# A nanobody against the helical face of a carrier domain

A helical protein surface poses a mixed chemical problem: a partner must cover small nonpolar side chains while compensating the amides and charges beside them for the water they lose. The carrier domain of nonribosomal peptide synthetase 7 from Gibberella zeae presents such a surface, here to a 115-residue nanobody.

Target sequence: VPQTRIGKKLQQLWAEVLSVKVDSIGSQDHFTRLGGDSLAAMKLVASARQVGLELSVTSIFTYPVLEDCARILEADQ

Starting nanobody: QVQLQESGGGLVQAGGSLRLSCAASGSTISEYMTTWYRQAPGKQREWVATMLSTGVLFYASSVEGRFTLSRDNAKNTVYLQMNSLKPEDTAVYYCNLLKGLVQYWGQGTQVTVSS

Here is the predicted structure of the unmutated complex.
Amino acid sequence: VPQTRIGKKLQQLWAEVLSVKVDSIGSQDHFTRLGGDSLAAMKLVASARQVGLELSVTSIFTYPVLEDCARILEADQ
Amino acid sequence: QVQLQESGGGLVQAGGSLRLSCAASGSTISEYMTTWYRQAPGKQREWVATMLSTGVLFYASSVEGRFTLSRDNAKNTVYLQMNSLKPEDTAVYYCNLLKGLVQYWGQGTQVTVSS
Repeated sequence: VPQTRIGKKLQQLWAEVLSVKVDSIGSQDHFTRLGGDSLAAMKLVASARQVGLELSVTSIFTYPVLEDCARILEADQ
Repeated sequence: QVQLQESGGGLVQAGGSLRLSCAASGSTISEYMTTWYRQAPGKQREWVATMLSTGVLFYASSVEGRFTLSRDNAKNTVYLQMNSLKPEDTAVYYCNLLKGLVQYWGQGTQVTVSS
């Protein structure tokens, strides 16, 4: 399934933060269903900044599906 | 404790190359996300490039194709190879290590690109 540039970045960051294989994360996967909690969300915010993405814990839980979160980040570009 | 030392900065003419080094002590650098930032006087700190702990690389659009990250685990060092340098690349370059919520910064190394 093709992903945008930001979606691919987000997929890599989710894998890093959640300690899961990147190829197991699809565009329709849900952050909390993959084990993401508030601590993981804070780690994701810090990691995203390190690749030039601005996320908040609020936006992660408002848009917990990878594709939806990527779409919000793309709109902010 | 964990310490970072950047090196490799200097004065270079436009079109030239420099290789920056970020050497870590007190930790294993491959366990961290390693990021280079840069800051020119009077400007906001700018993200340049990041290596994930897995080795996956990301670059800012302004440097993609000209800058290359690499890591030498035996030397506990991440490198930023900077080619085709432009005057707009002039800045202090900072290395950052991040693991979880813990991060460490170096003191910075000056890169000056003259026309």

Numbering is sequential along each chain and follows no antibody scheme. All structures and outcomes are computed predictions, not measurements.

Initially, target Gln50 is hydrogen bonded to binder Thr35, Tyr37, Trp47, Thr50 and Asn96. Of the nanobody's three binding loops, CDR1 lies against target Ser47 and Gln50, CDR2 reaches the helix bearing Gln12 and Glu16, and CDR3 covers Met42, Lys43 and Ala46. Each step is made from, and compared with, the current lead, the best design so far.

## The three loops around target Gln50

The first step is M33P/V56T. Binder Met33 rests against target Ser47 and Gln50, and binder Val56 against target Gln12. Think of the pair as a large downgrade to predicted binding. The variant cannot be placed reliably on the target. Proline may distort the backbone, and threonine puts a hydroxyl into a nonpolar contact, but their effects cannot be separated.

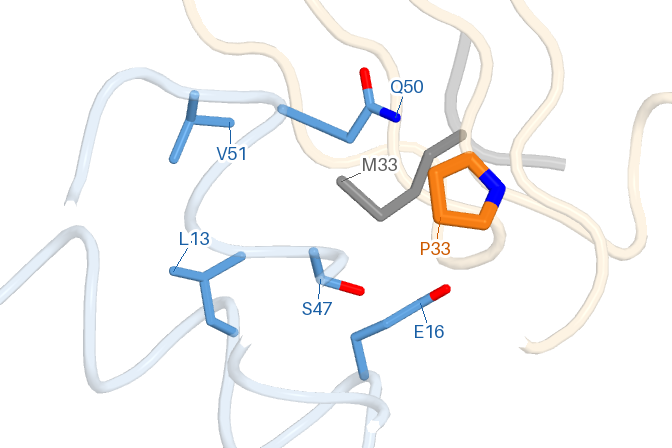
M33P near target Leu13, Glu16, Ser47, Gln50 and Val51, with the old side chain gray, the new one orange and target residues blue. Each close-up shows one of several predicted models, with close polar atoms joined by dashes; the text goes by what most predictions agree on, which may be fewer bonds.

In L52Y/N96H, binder Leu52 starts against target Gln12, while binder Asn96 hydrogen bonds to target Gln50. What happens to predicted binding is that it falls steeply. No dependable bound arrangement emerges. Both substitutions introduce rings, and either could crowd its surroundings.

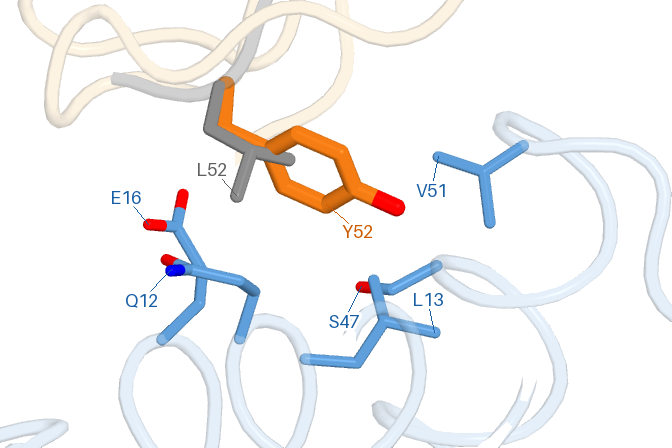
L52Y, laid onto the earlier design's pose, with target Gln12, Leu13, Glu16, Ser47 and Val51.

L98F/G100D alters CDR3, where Leu98 covers target Ala46 and Gln50, and Gly100 grazes target Lys43 and Ala46. As for this pair, the binder ends up binding far worse in the prediction. Its position is uncertain, so there is no evidence that the aspartate pairs with the nearby lysine. Added bulk at either site may be responsible.

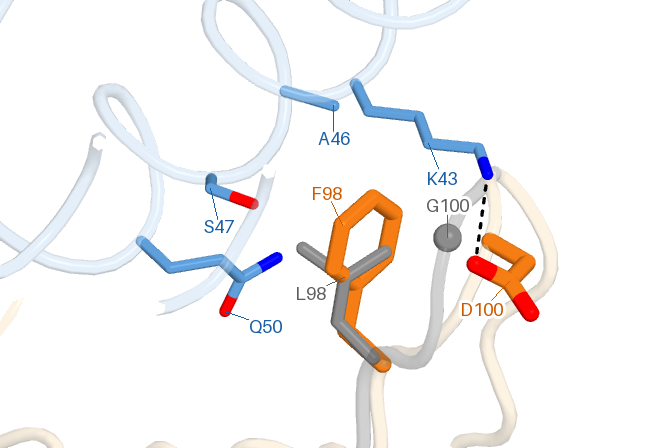
L98F/G100D with target Lys43, Ala46, Ser47 and Gln50.

T50Q/V56Q lengthens two CDR2 side chains. Binder Thr50 hydrogen bonds to the backbone of target Gln50 and lies against that residue and Val51; binder Val56 meets target Gln12. Note that the pair is expected to weaken the complex greatly. The resulting geometry is unresolved. A bond to backbone needs the proper reach, which glutamine may overshoot, though either substitution could be at fault.

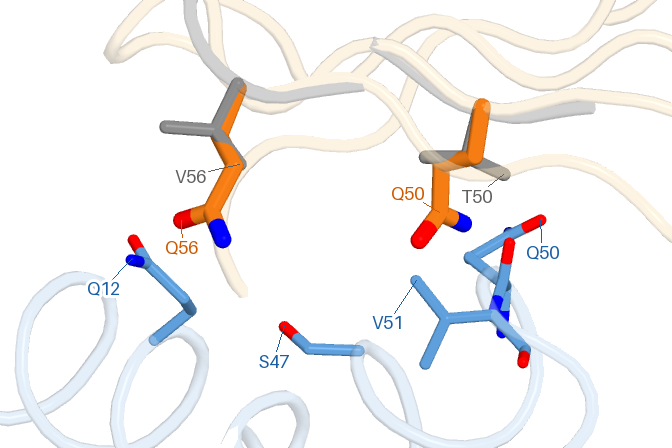
T50Q/V56Q, laid onto the earlier design's pose, with target Gln12, Ser47, Gln50 and Val51.

T35S/N96S trims binder Thr35 and Asn96, both hydrogen bonded to target Gln50. Think of this as an upgrade to modelled binding; the variant becomes the current lead. Binder Ser35 keeps its bond, Ser96 only brushes the glutamine, and binder Gln103 gains a hydrogen bond to it. Smaller neighbours may let the target amide settle among better-placed partners, although neither serine can be credited alone.

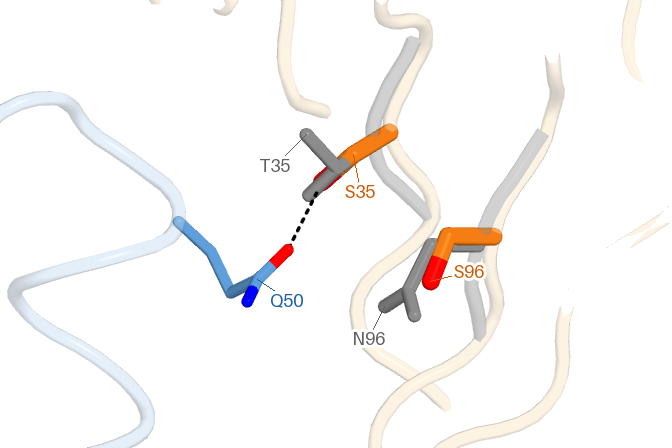
T35S/N96S with target Gln50.

## The flanks in CDR2 and CDR3

L52I/V56L reshapes binder Leu52 and Val56, both lying against target Gln12. What happens to computed binding is that it goes down. Binder Leu56 maintains the contact, but Ile52 only skims target Gln12, Glu16 and Val51. Both positions remain aliphatic, which suggests that shape matters here as well as hydrophobicity.

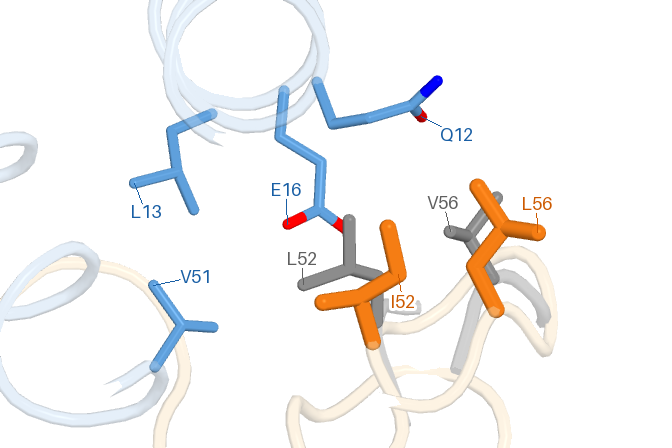
L52I/V56L with target Gln12, Leu13, Glu16 and Val51.

L101H replaces the binder leucine that leans on target Met42 and Lys43. With this substitution, the nanobody is predicted to end up binding far worse. No trustworthy placement is found. Methionine and the hydrocarbon stem of lysine offer a nonpolar patch, which probably suits leucine better than a flat, polar imidazole.

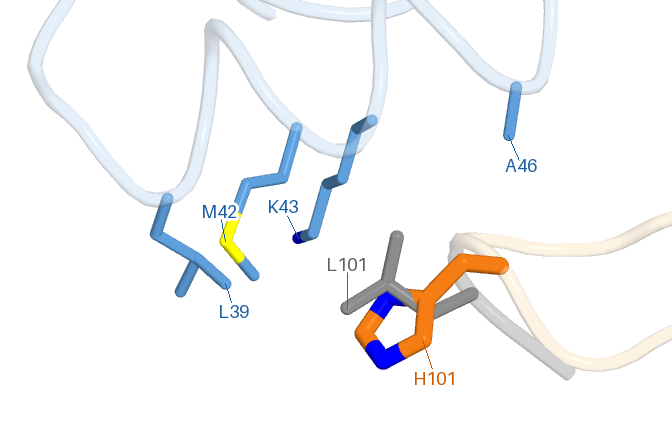
L101H with target Leu39, Met42, Lys43 and Ala46.

Y59D changes binder Tyr59, a CDR2 residue with no persistent target contact. Note that it is expected to strengthen the complex, so it joins T35S/N96S in the current lead. Binder Asp59 makes no lasting contact either, and the contacts leave the gain unexplained.

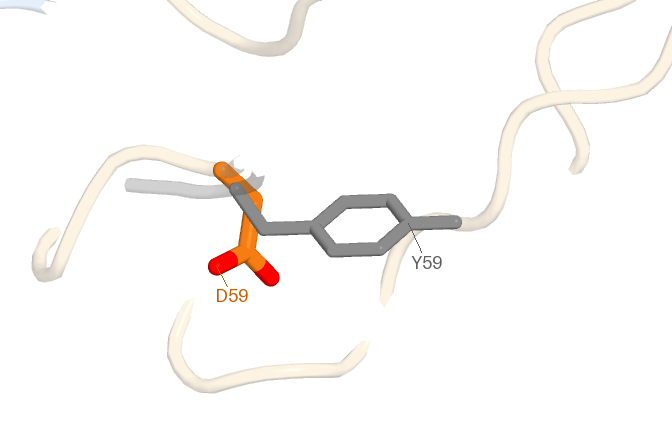
Y59D, with no target residue close enough to be drawn.

L52K puts a positive charge where binder Leu52 meets target Gln12. Think of it as a severe downgrade to expected binding. The model gives no reliable complex, despite the nearby negative charge of target Glu16. This single substitution shows that the position itself is sensitive, perhaps because lysine lacks leucine's branched shape and is costly to remove from water.

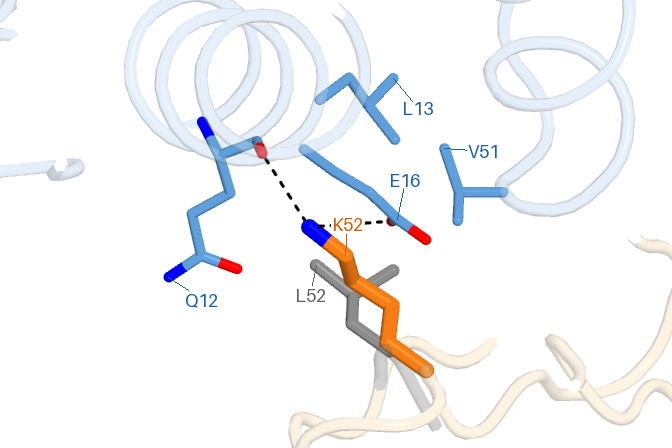
L52K with target Gln12, Leu13, Glu16 and Val51.

G100F adds a ring at binder Gly100, which makes only glancing contact with target Lys43 and Ala46. What happens to modelled binding is that it drops sharply. The phenylalanine lies against target Lys43, but across the interface the backbone hydrogen bond between binder Ser53 and target Glu16 disappears. Bulk in CDR3 may shift the whole nanobody, gaining a local contact at the price of a distant one.

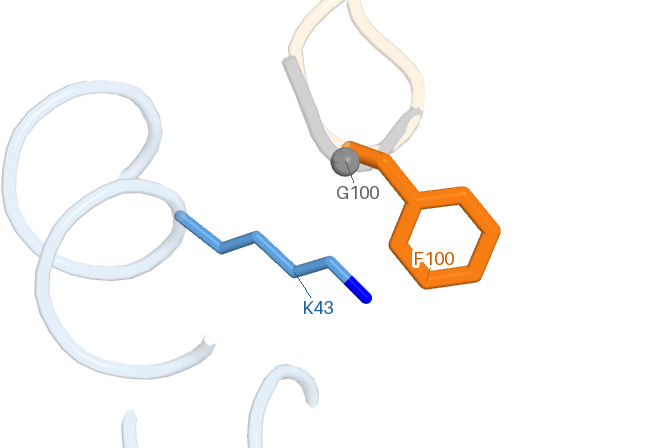
G100F with target Lys43.

L101W/Q103H replaces binder Leu101, seated on target Met42 and Lys43, and binder Gln103, whose contact with target Gln50 appears only marginal in this comparison. As for these substitutions, the binder ends up with much poorer predicted binding. The tryptophan reaches target Leu39 instead of leucine's partners, and the histidine scarcely meets the glutamine. The indole may fit the original patch poorly, though histidine could share the blame.

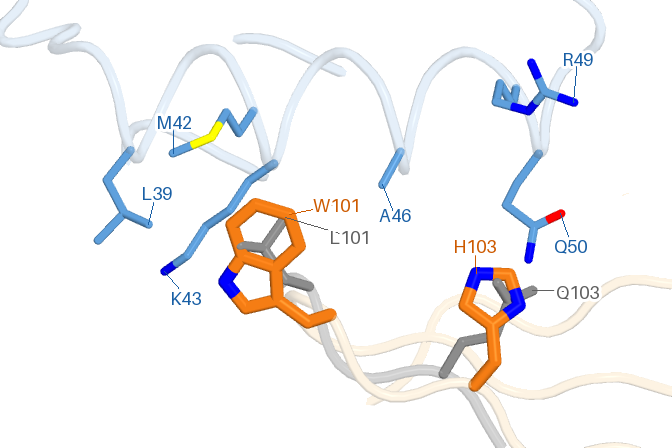
L101W/Q103H with target Leu39, Met42, Lys43, Ala46, Arg49 and Gln50.

L98P/L101R removes two CDR3 leucines, the first covering target Ala46 and Gln50, the second target Met42 and Lys43. Note that a much weaker complex is expected. Its arrangement is too uncertain to assign contacts. Proline could bend the loop, while arginine would bring a positive charge close to the target's lysine.

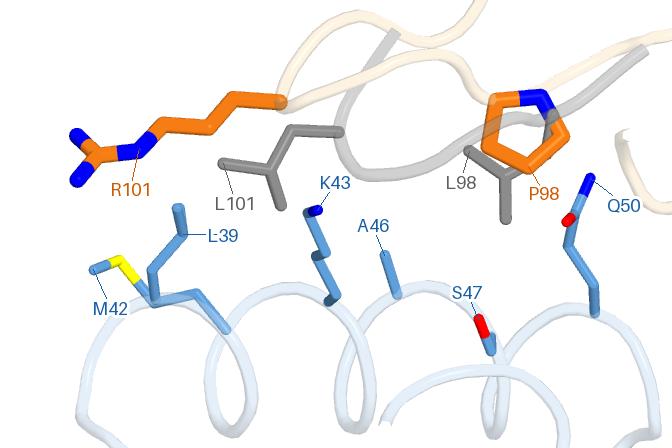
L98P/L101R with target Leu39, Met42, Lys43, Ala46, Ser47 and Gln50.

## The pocket for target Gln50

S35T/V56I adds a methyl group each to binder Ser35, hydrogen bonded to target Gln50, and binder Val56, against target Gln12. Think of the pair as a downgrade to computed binding. Both new residues keep those contacts, but binder Tyr37 loses its packing against target Gln50. The restored threonine may nudge the glutamine within its pocket; a cost from the isoleucine cannot be excluded.

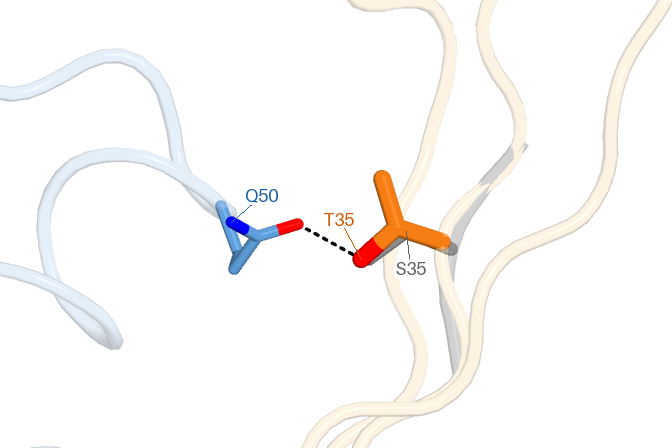
S35T with target Gln50.

T50Q/L98F alters binder Thr50, which bonds to the backbone of target Gln50 and touches target Val51, and binder Leu98, which covers target Ala46 and Gln50. What happens to predicted binding is that it declines greatly. No credible docking results. Each substitution has now fared badly in two pairings, consistent with limited room around the glutamine, although neither is tested alone.

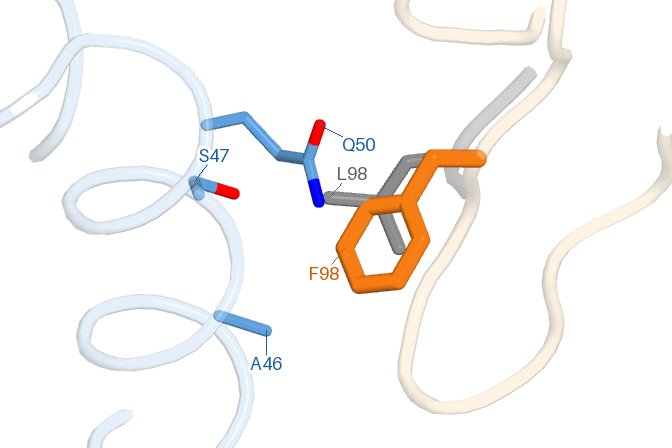
L98F with target Ala46, Ser47 and Gln50.

## The edges at target Glu16 and Lys43

L52S/G100Y shrinks binder Leu52, which rests on target Gln12, and enlarges binder Gly100, which lightly touches target Lys43 and Ala46. Here the nanobody ends up binding far worse in the model. The serine hydrogen bonds to target Glu16, the tyrosine meets target Lys43, and binder Glu64 gains a salt bridge to target Arg5. However, binder Ser53 loses its hydrogen bonds to target Glu16, and binder Leu101 leaves target Lys43. The new interactions seem to displace better ones.

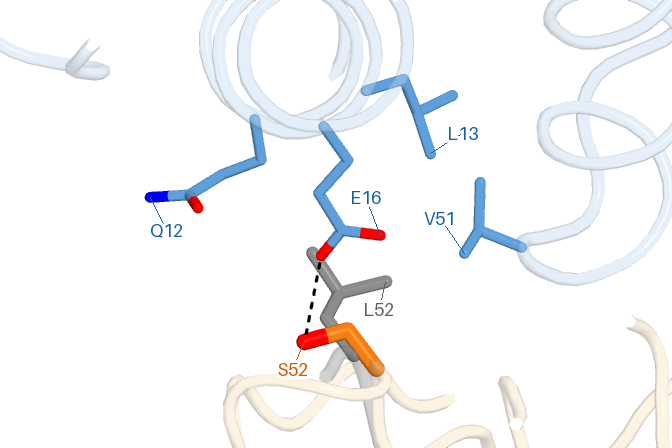
L52S with target Gln12, Leu13, Glu16 and Val51.

M33I/T54R changes binder Met33, against target Ser47 and Gln50, and binder Thr54, at the fringe of target Gln12 and Glu16. Note that the pair is expected to strengthen the complex, and both substitutions enter the current lead. The isoleucine keeps methionine's partners and adds target Glu16, while the arginine lies against target Ala15 without a salt bridge. Target Gln50 loses its hydrogen bond to binder Ser35 and its packing with binder Tyr37. Broader coverage of the neighbouring helix plausibly outweighs these losses, with each substitution's share unknown.

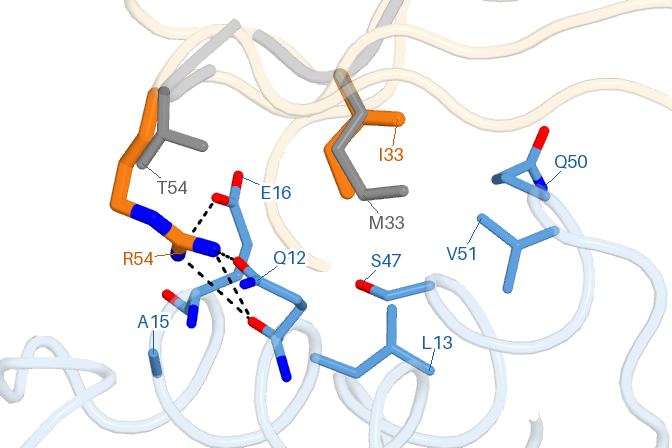
M33I/T54R with target Gln12, Leu13, Ala15, Glu16, Ser47, Gln50 and Val51.

L98H/G100W places rings at binder Leu98, over target Ala46 and Gln50, and binder Gly100, just within reach of target Lys43 and Ala46. Think of this as a large downgrade to predicted binding. The histidine retains leucine's partners and the tryptophan spans target Glu16, Val17 and Lys43, but binder Leu101 loses its hold on that lysine. As with the other rings at binder position 100, added bulk appears to disturb existing contacts; histidine's polarity may add a cost.

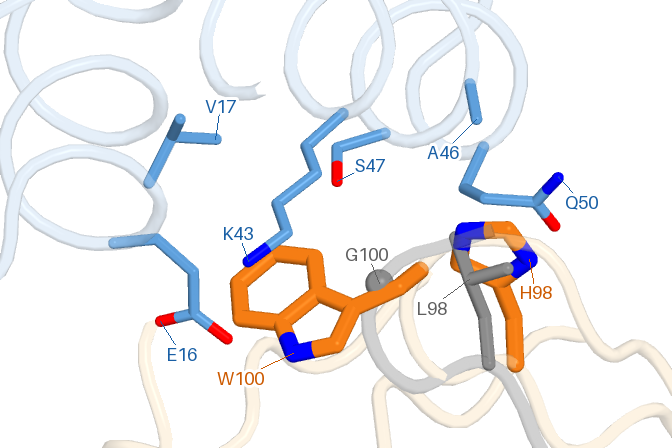
L98H/G100W with target Glu16, Val17, Lys43, Ala46, Ser47 and Gln50.

## The interface as a whole

The best design overall carries M33I/T35S/T54R/Y59D/N96S. It is predicted to bind far better than the starting nanobody, and its interface is modelled with confidence.

Final sequence: QVQLQESGGGLVQAGGSLRLSCAASGSTISEYITSWYRQAPGKQREWVATMLSRGVLFDASSVEGRFTLSRDNAKNTVYLQMNSLKPEDTAVYYCSLLKGLVQYWGQGTQVTVSS

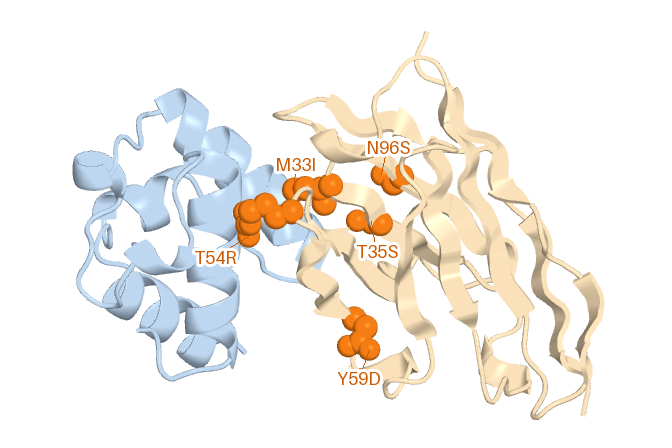
The final complex, with the target pale blue, the binder pale orange and side chains that differ from the start as orange spheres.

The predictions favor a binder that surrounds target Gln50 without crowding it. Binder Tyr37 and Gln103 hydrogen bond to that residue, binder Trp47 and Thr50 secure its backbone and cover target Val51, and small serines are favored together at binder positions 35 and 96.

Along the neighbouring helix, they favor nonpolar cover of target Gln12 by binder Leu52, Val56 and Phe58, with binder Ser53 bonded to target Glu16. The binder pair Ile33 and Arg54 extends that cover to target Glu16 and Ala15, while binder Asp59 helps for reasons the contacts do not reveal. In CDR3, the preferred pattern is leucine at 98 and 101, over target Ala46, Met42 and Lys43, with glycine at 100.

The clearest things to avoid in the binder are lysine at 52, phenylalanine at 100 and histidine at 101. Paired substitutions also caution against proline at 33 or 98, glutamine at 50, and other rings at 98, 100 or 101. Above all, the predictions disfavor new contacts that cost the hydrogen bonds to target Glu16 or the leucine cover of target Lys43.